Substitutions in a minibinder against ZapC

The target was cell division protein ZapC from Gammaproteobacteria.

Target sequence: MLTPSEQWTWHYCPQKDRLLLEIDDQLQFCSDLSGANLHSRIQQQPFSLEEAESYWRFHDALLPVISDDALRLELTLHALANRYRQLSAHKSWYFATQRSQDSGLYQLVQLQGKDTITALVVASDLECVECLLLEAGESLAGKLLARSTVIRVLRNRATPIEQDVNLARTA

Starting binder sequence: NNYSPEQLAFIRRALVRSEVKRQMGEGPILFTLPNPTPEFERLYQADLARELPKARRRAAARRQ

Here is the predicted structure of the unmutated complex.
Amino acid sequence: MLTPSEQWTWHYCPQKDRLLLEIDDQLQFCSDLSGANLHSRIQQQPFSLEEAESYWRFHDALLPVISDDALRLELTLHALANRYRQLSAHKSWYFATQRSQDSGLYQLVQLQGKDTITALVVASDLECVECLLLEAGESLAGKLLARSTVIRVLRNRATPIEQDVNLARTA
Amino acid sequence: NNYSPEQLAFIRRALVRSEVKRQMGEGPILFTLPNPTPEFERLYQADLARELPKARRRAAARRQ
Repeated sequence: MLTPSEQWTWHYCPQKDRLLLEIDDQLQFCSDLSGANLHSRIQQQPFSLEEAESYWRFHDALLPVISDDALRLELTLHALANRYRQLSAHKSWYFATQRSQDSGLYQLVQLQGKDTITALVVASDLECVECLLLEAGESLAGKLLARSTVIRVLRNRATPIEQDVNLARTA
Repeated sequence: NNYSPEQLAFIRRALVRSEVKRQMGEGPILFTLPNPTPEFERLYQADLARELPKARRRAAARRQ
């Protein structure tokens, strides 16, 4: 288990054309964000206290559904990287409209494509949520979506899965 | 910044998982360790040698 610290730093690497996370000067995570997908090509950005908190909240949200600790780290880091992603158009036509209640950051949701896909909400604004897919599946448009892809959708496309998981957050 | 033995084992698992996925064509390189110690590299290679055949067998079984 790795513990986030202020020595973790984000930077854009022109040679790899990717946003990278340097972990304690010893380990490097390569995100899936190219320069074209970043709202800023930051040179060096130390982890904030907010990012350290988000790390644990994403990690803890994944615990009930992702038992492999290496995969859980990978998904947690993809979720964190999303804060640097340039805002893009939503792809709500990939999934069916649902009547369900509001969902929010750190919640598990279901998306209804041709396959039902479990995802983690990694960003939320007034109209949309951004969902990190926890499994591969086919959209309504027939596109096969890969695990760890982040898809932006209108809120009425994402239904919270776990009402009882909220009990763990009250401790 | 020195990792504990438990943290090094965890990092090694993450690196092996990343490399197995890469060799199976299932994703890009997600993790690198730029300057591993010789002992870490030896353990990493041993783990990789153990895990990569398992991944290839699982993939072959899915194709049948």

None of these binders was made or assayed; all structures and binding outcomes were computed.

1. The first candidate changed binder tyrosine 3 to lysine and phenylalanine 31 to methionine, and was predicted to bind worse than its parent, the starting design. In the parent, loop residue Tyr3 lay against target Leu2, Asp24 and Gln26 and hydrogen-bonded to Asp24. Phe31, on the binder's strand, sat among target Leu27, Phe29, Leu73, Glu74 and Leu77. The candidate could not be placed reliably on the target, and the loss of either aromatic ring could have been responsible.

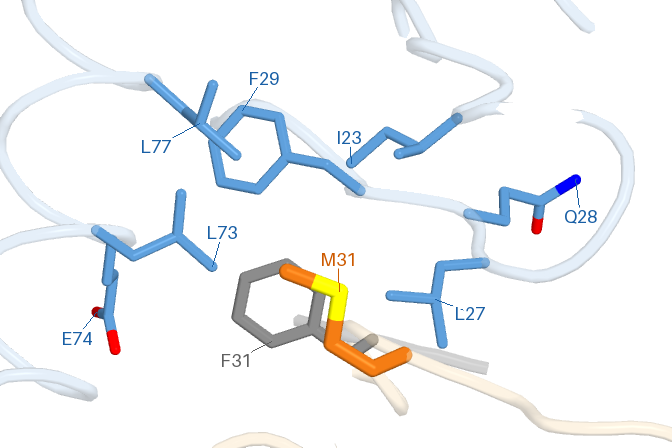
Binder phenylalanine 31 to methionine near target Leu27, Phe29 and Leu77, with the old side chain gray, the new one orange and target residues blue. Only one of the repeated predictions is pictured each time, with dashes for its possible hydrogen bonds; the description keeps to bonds found in a majority of the models.

2. There was reason to expect that changing alanine 14 to arginine and isoleucine 29 to valine made binding weaker. Ala14, in the binder's first helix, had only grazed target Ala70, as loop residue Ile29 had target Cys30. No dependable bound structure emerged. A long, charged side chain may have fitted poorly beside Ala70, though its effect was not separated from the valine's.

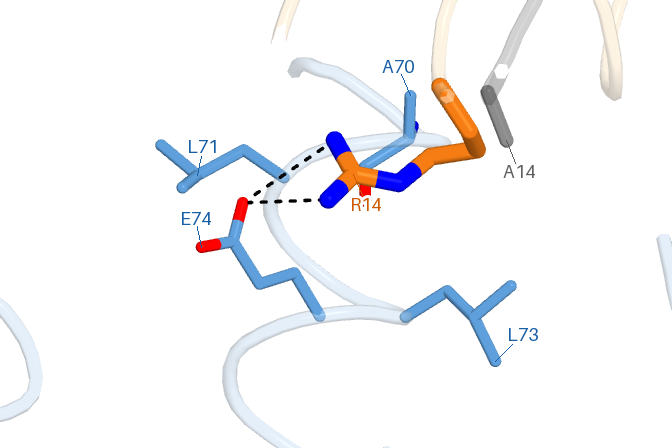
Binder alanine 14 to arginine, with target Ala70, Leu71, Leu73 and Glu74.

3. Owing to the substitutions leucine 30 to valine and phenylalanine 31 to threonine, the modelled complex weakened. Binder Leu30 had made a backbone hydrogen bond with target Cys30 and leaned on target Glu74. The new arrangement was uncertain, but a small, polar threonine seemed unlikely to fill the largely hydrophobic site of binder Phe31.

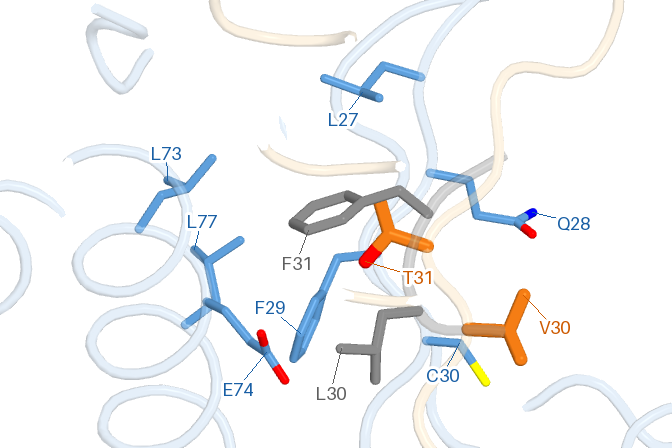
Binder leucine 30 to valine and phenylalanine 31 to threonine, with target Phe29, Cys30 and Glu74.

4. The predicted affinity conferred by alanine 14 to leucine far exceeded that of the parent. Where the alanine had scarcely reached target Ala70, the leucine packed against both Ala70 and Leu73, although binder Phe31 lost its own contact with that target leucine. The gain probably came from burying nonpolar surface that a methyl group was too short to cover. This candidate became the parent.

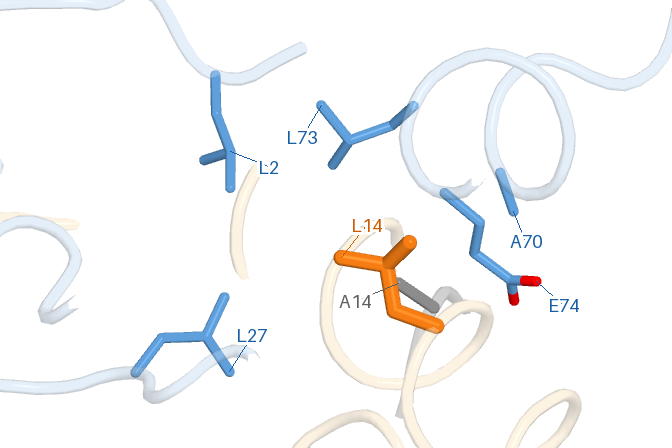
Binder alanine 14 to leucine, with target Ala70 and Leu73.

5. Introducing asparagine 1 to methionine and arginine 13 to methionine gave a decline in predicted binding. Binder Met1 kept the backbone hydrogen bond to target Gln26 and added packing with target Gln7 and Asp24. In the helix, Arg13 had formed a salt bridge with target Asp69, whereas Met13 merely brushed target Ala70. The lost charge pair plausibly outweighed the extra packing at the terminus.

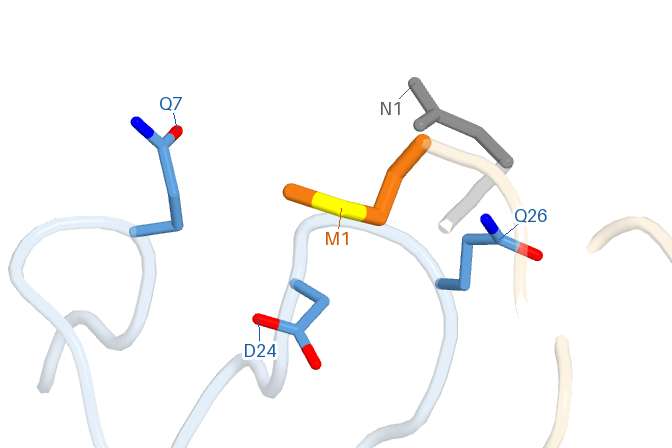
Binder asparagine 1 to methionine, with target Gln7, Asp24 and Gln26 and the old binder overlaid on the new pose.

6. With phenylalanine 10 to leucine and leucine 15 to glycine, the computed complex seemed more loosely bound. Binder Leu10 retained the ring's contacts with target Met1, Asp69, Ala70 and Leu73 but not Leu2, and Gly15 gave up a faint contact with target Leu27. Packing against target Gln26 passed from binder Leu33 to Pro34. Glycine may also have destabilized the helix, but neither substitution was tried alone.

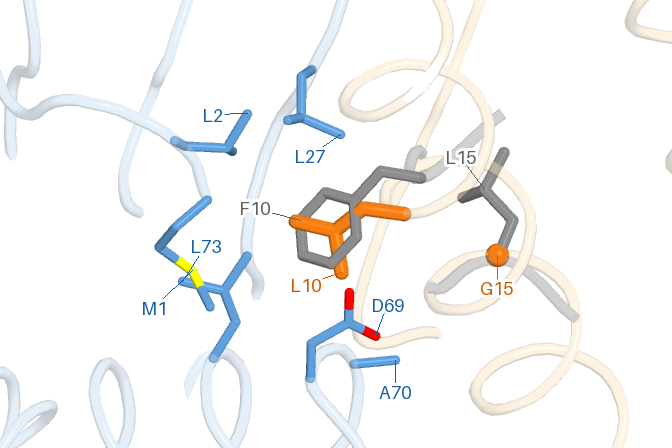
Binder phenylalanine 10 to leucine and leucine 15 to glycine, with target Met1, Leu2, Leu27 and Leu73.

7. As for the threonine 32 to glutamine candidate, it was predicted to bind about as well as the parent. This strand position kept its backbone hydrogen bond with target Gln28, and the glutamine added a hydrogen bond to target Lys16. Such polar bonds compete with water, which may explain the lack of benefit. The substitution was not retained.

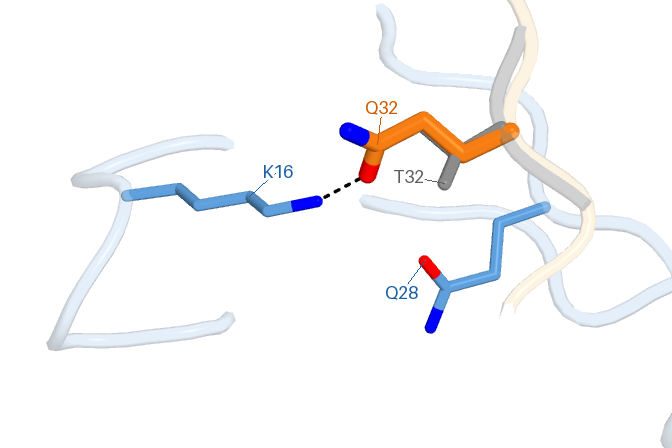
Binder threonine 32 to glutamine, with target Lys16 and Gln28.

8. Changing phenylalanine 10 to valine and leucine 33 to serine was expected to make binding neither stronger nor weaker. Binder Val10 lost target Met1 and Leu2 and only skimmed Asp69, Ala70 and Leu73. Binder Ser33 lost target Leu27 but hydrogen-bonded to the backbone of target Gln26. Binder Ile11, Leu15 and Pro34 gained packing with target Gln26, Leu27 and Asp25 respectively, while binder Tyr3 lost some of its contacts. Gains and losses may have cancelled, and the parent was kept.

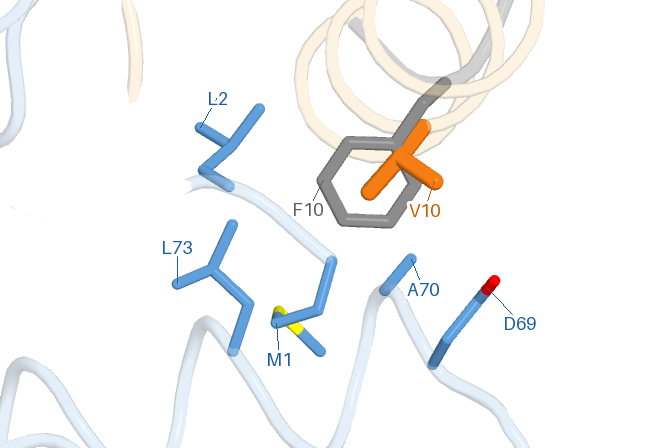
Binder phenylalanine 10 to valine, with target Met1, Leu2, Asp69, Ala70 and Leu73.

9. Owing to arginine 17 to asparagine and phenylalanine 31 to leucine, the predicted complex weakened greatly. In the parent's helix, Arg17 had rested against target Leu71 and formed a salt bridge with Glu74, despite the target's positive Arg147 nearby. The candidate had no trustworthy binding geometry. Losing the charge, the ring at binder position 31, or both could have accounted for this.

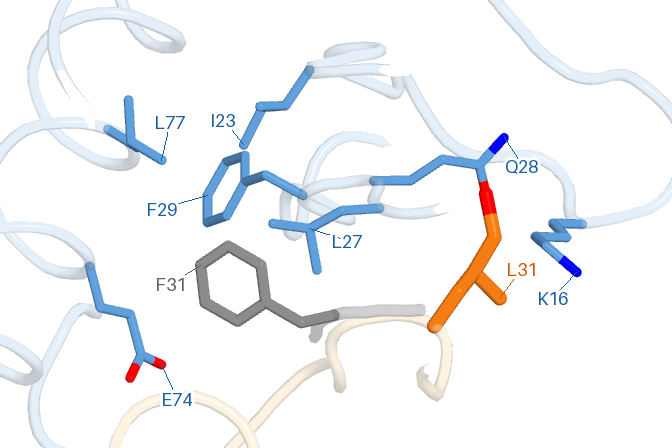
Binder phenylalanine 31 to leucine, with target Leu27, Phe29, Glu74 and Leu77.

10. The computed affinity conferred by isoleucine 11 to tryptophan and leucine 14 to phenylalanine trailed the parent's by a wide margin. Binder Ile11 had nestled against target Leu2 and Leu27, and binder Leu14 against target Ala70 and Leu73. No convincing complex was found, perhaps because the rings were too bulky for this face of the helix.

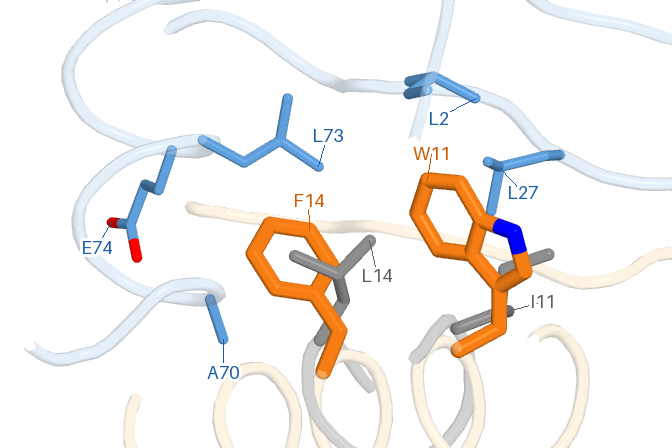
Binder isoleucine 11 to tryptophan and leucine 14 to phenylalanine, with target Leu2, Leu27, Ala70 and Leu73.

11. Introducing leucine 14 to histidine brought a steep decline in predicted binding. The binder's position was too uncertain to assign new contacts. A flat, polar ring was presumably a poor replacement for leucine against nonpolar target Ala70 and Leu73.

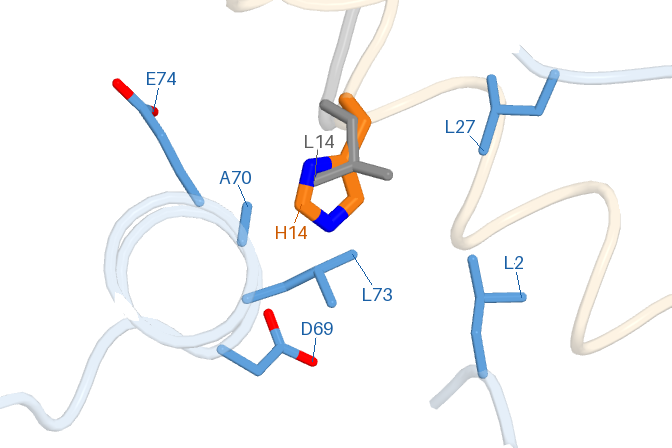
Binder leucine 14 to histidine, with target Ala70 and Leu73.

12. With leucine 14 to tryptophan, the modelled complex seemed far more loosely bound. Again the binder found no well-defined placement. Since tryptophan is largely nonpolar, hydrophobicity alone appeared insufficient: the site beside target Ala70 and Leu73 seemed to prefer a medium-sized aliphatic side chain.

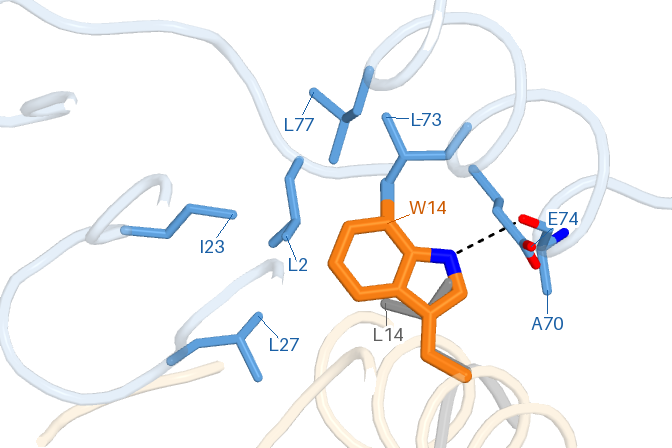
Binder leucine 14 to tryptophan, with target Leu27, Ala70, Leu73 and Leu77.

13. As for the candidate with asparagine 2 to glutamine and leucine 30 to proline, it was predicted to bind better. Binder Gln2 lightly touched target Gln26, where Asn2 had made no lasting contact. Pro30 kept the backbone bond to target Cys30 and the packing with target Glu74, and added target Phe29. Binder Phe31 also regained target Leu73. Proline may have stiffened the loop leading into the strand, though its share of the gain was not isolated. Both substitutions passed into the new parent.

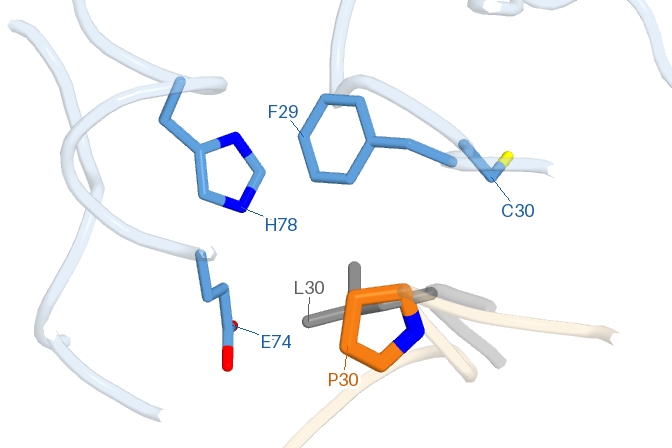
Binder leucine 30 to proline, with target Phe29, Cys30 and Glu74.

14. There was reason to expect that isoleucine 29 to asparagine and proline 34 to phenylalanine made binding stronger. Binder Asn29 gave up a marginal contact with target Cys30. Pro34 had hardly met target Gln26, whereas Phe34 formed a backbone hydrogen bond with it and lay against target Gln26 and Gln28. Unlike proline, phenylalanine has a backbone NH, so it may have extended the pairing with the target's strand. Binder Asn1 and Tyr3 lost hydrogen bonds to target Gln26 and Asp24 respectively, and Phe31 lost target Leu73. The candidate became the parent.

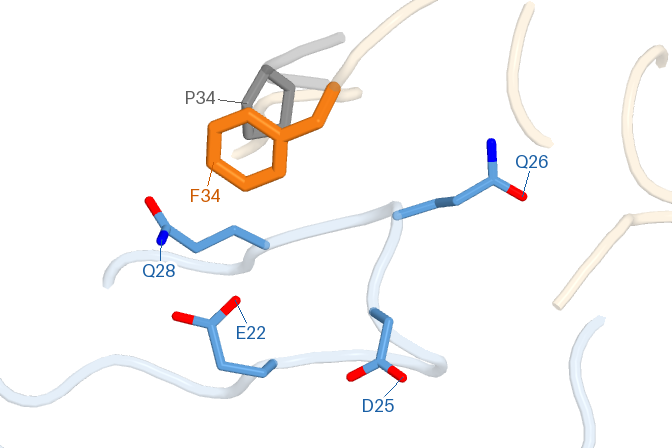
Binder proline 34 to phenylalanine, with target Gln26 and Gln28.

15. Owing to glutamine 2 to arginine and lysine 21 to leucine, the computed complex weakened. Binder Arg2 made no persistent contact. In the helix, Leu21 gave up the lysine's salt bridge with target Glu74 and only grazed target Arg147. Among other shifts, binder Tyr3 and Gln7 came away from target Leu2. The missing salt bridge was a likely contributor.

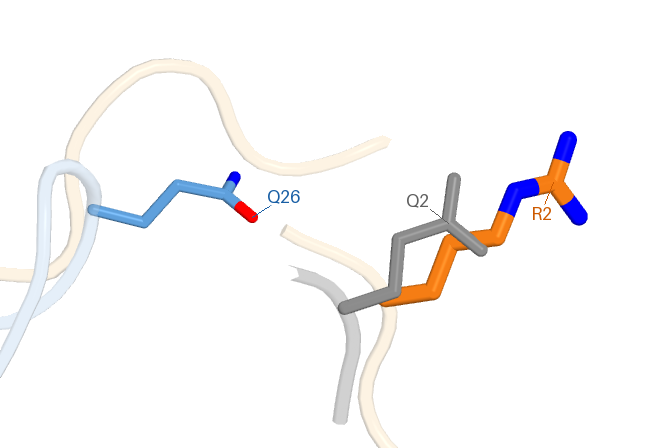
Binder glutamine 2 to arginine, with target Gln26.

16. The predicted affinity conferred by asparagine 1 to histidine and arginine 17 to phenylalanine trailed that of the parent. Binder His1 rested on target Asp24 as the asparagine had. Arg17, which in this parent formed a salt bridge with target Asp68, gave way to a ring against target Ala70 and Leu71, and binder Tyr3 lost target Leu2. The charge pair may have been worth more than the new packing and any relief from repulsion by target Arg147.

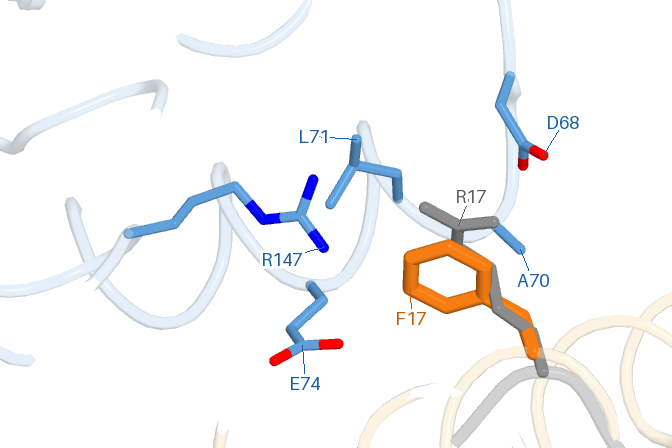
Binder arginine 17 to phenylalanine, with target Asp68, Ala70, Leu71 and Arg147.

17. Introducing proline 30 to phenylalanine produced a large decline in predicted binding. Binder Phe30 preserved the proline's contacts and even reached target His78, so the local contacts did not explain the result. Farther away, binder Tyr3 and Gln7 lost target Leu2, and the Tyr3 hydrogen bond moved from the backbone of target Ile23 to Asp24, suggesting a shift in how the binder sat.

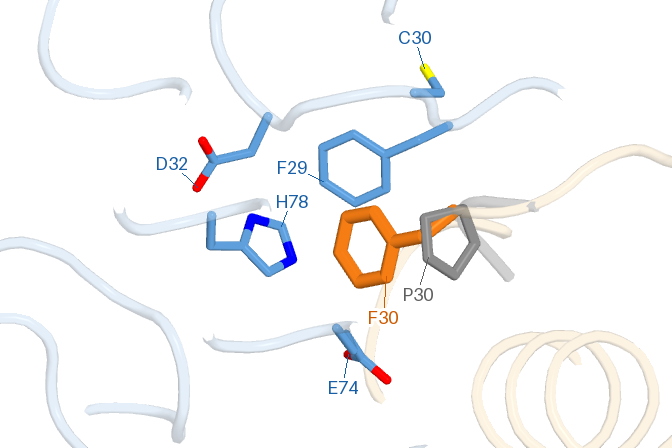
Binder proline 30 to phenylalanine, with target Phe29, Cys30, Glu74 and His78.

18. With proline 30 to isoleucine, the modelled complex seemed more loosely bound. Binder Ile30 still met target Cys30 and Glu74 but no longer Phe29, while binder Tyr3 gained a hydrogen bond to target Asp24. Together with the previous candidate, this suggested that proline's constrained backbone mattered more here than hydrophobic bulk.

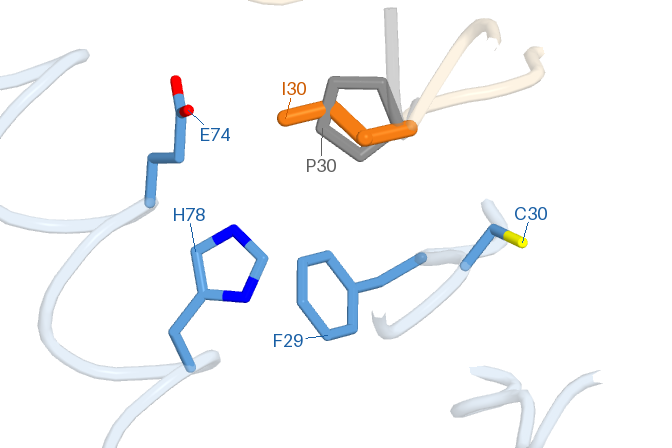
Binder proline 30 to isoleucine, with target Phe29, Cys30 and Glu74.

19. As for the candidate with arginine 17 to valine and phenylalanine 31 to leucine, it was predicted to bind far worse. Binder Val17 still touched target Leu71 but lost the salt bridge to Asp68. Binder Leu31 kept only target Phe29, losing Leu27, Glu74 and Leu77. Binder Ser18 gained a hydrogen bond to target Glu74, while binder Tyr3 and Gln7 again left target Leu2. Both the lost charge and the underfilled hydrophobic site may have contributed.

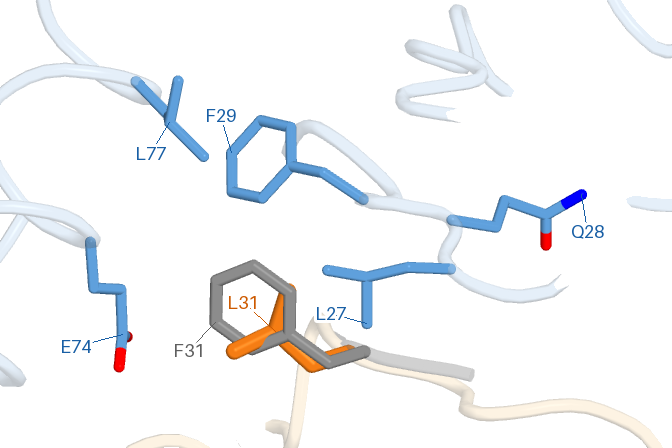
Binder phenylalanine 31 to leucine, with target Leu27, Phe29, Glu74 and Leu77.

Candidate 14 was the best overall, with a confidently modelled interface and far better predicted binding than the starting design. It carried asparagine 2 to glutamine, alanine 14 to leucine, isoleucine 29 to asparagine, leucine 30 to proline and proline 34 to phenylalanine.

Final binder sequence: NQYSPEQLAFIRRLLVRSEVKRQMGEGPNPFTLFNPTPEFERLYQADLARELPKARRRAAARRQ

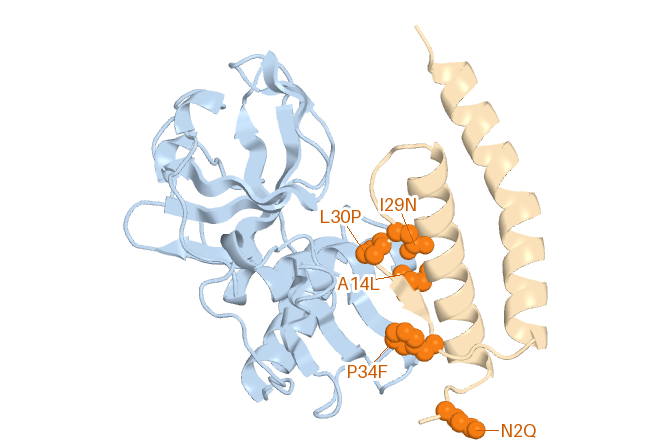
The whole final complex, with the target pale blue, the binder pale orange and side chains that differ from the start as orange spheres.

The predictions favored a binder that covered ZapC's hydrophobic surface with a helix and paired a strand with the target's own. The clearest preference was leucine at binder position 14, against target Ala70 and Leu73; alanine, histidine and tryptophan all fared far worse. Binder Phe10 and Ile11 extended this patch to target Leu2, though valine at 10 was tolerated alongside serine at 33. Along the strand and its flanks, binder positions 30, 32 and 34 made backbone hydrogen bonds with target Cys30, Gln28 and Gln26. Proline was favored over phenylalanine or isoleucine at 30, while threonine and glutamine served about equally at 32.

The remaining preferences rested on paired substitutions and were less certain. The predictions favored aromatic residues at binder positions 3, 31 and 34, and positive side chains at 13, 17 and 21, facing target Asp69, Asp68 and Glu74. They argued against removing those charges, shrinking binder Phe31, putting glycine in the helix, or crowding its contact face with further large rings.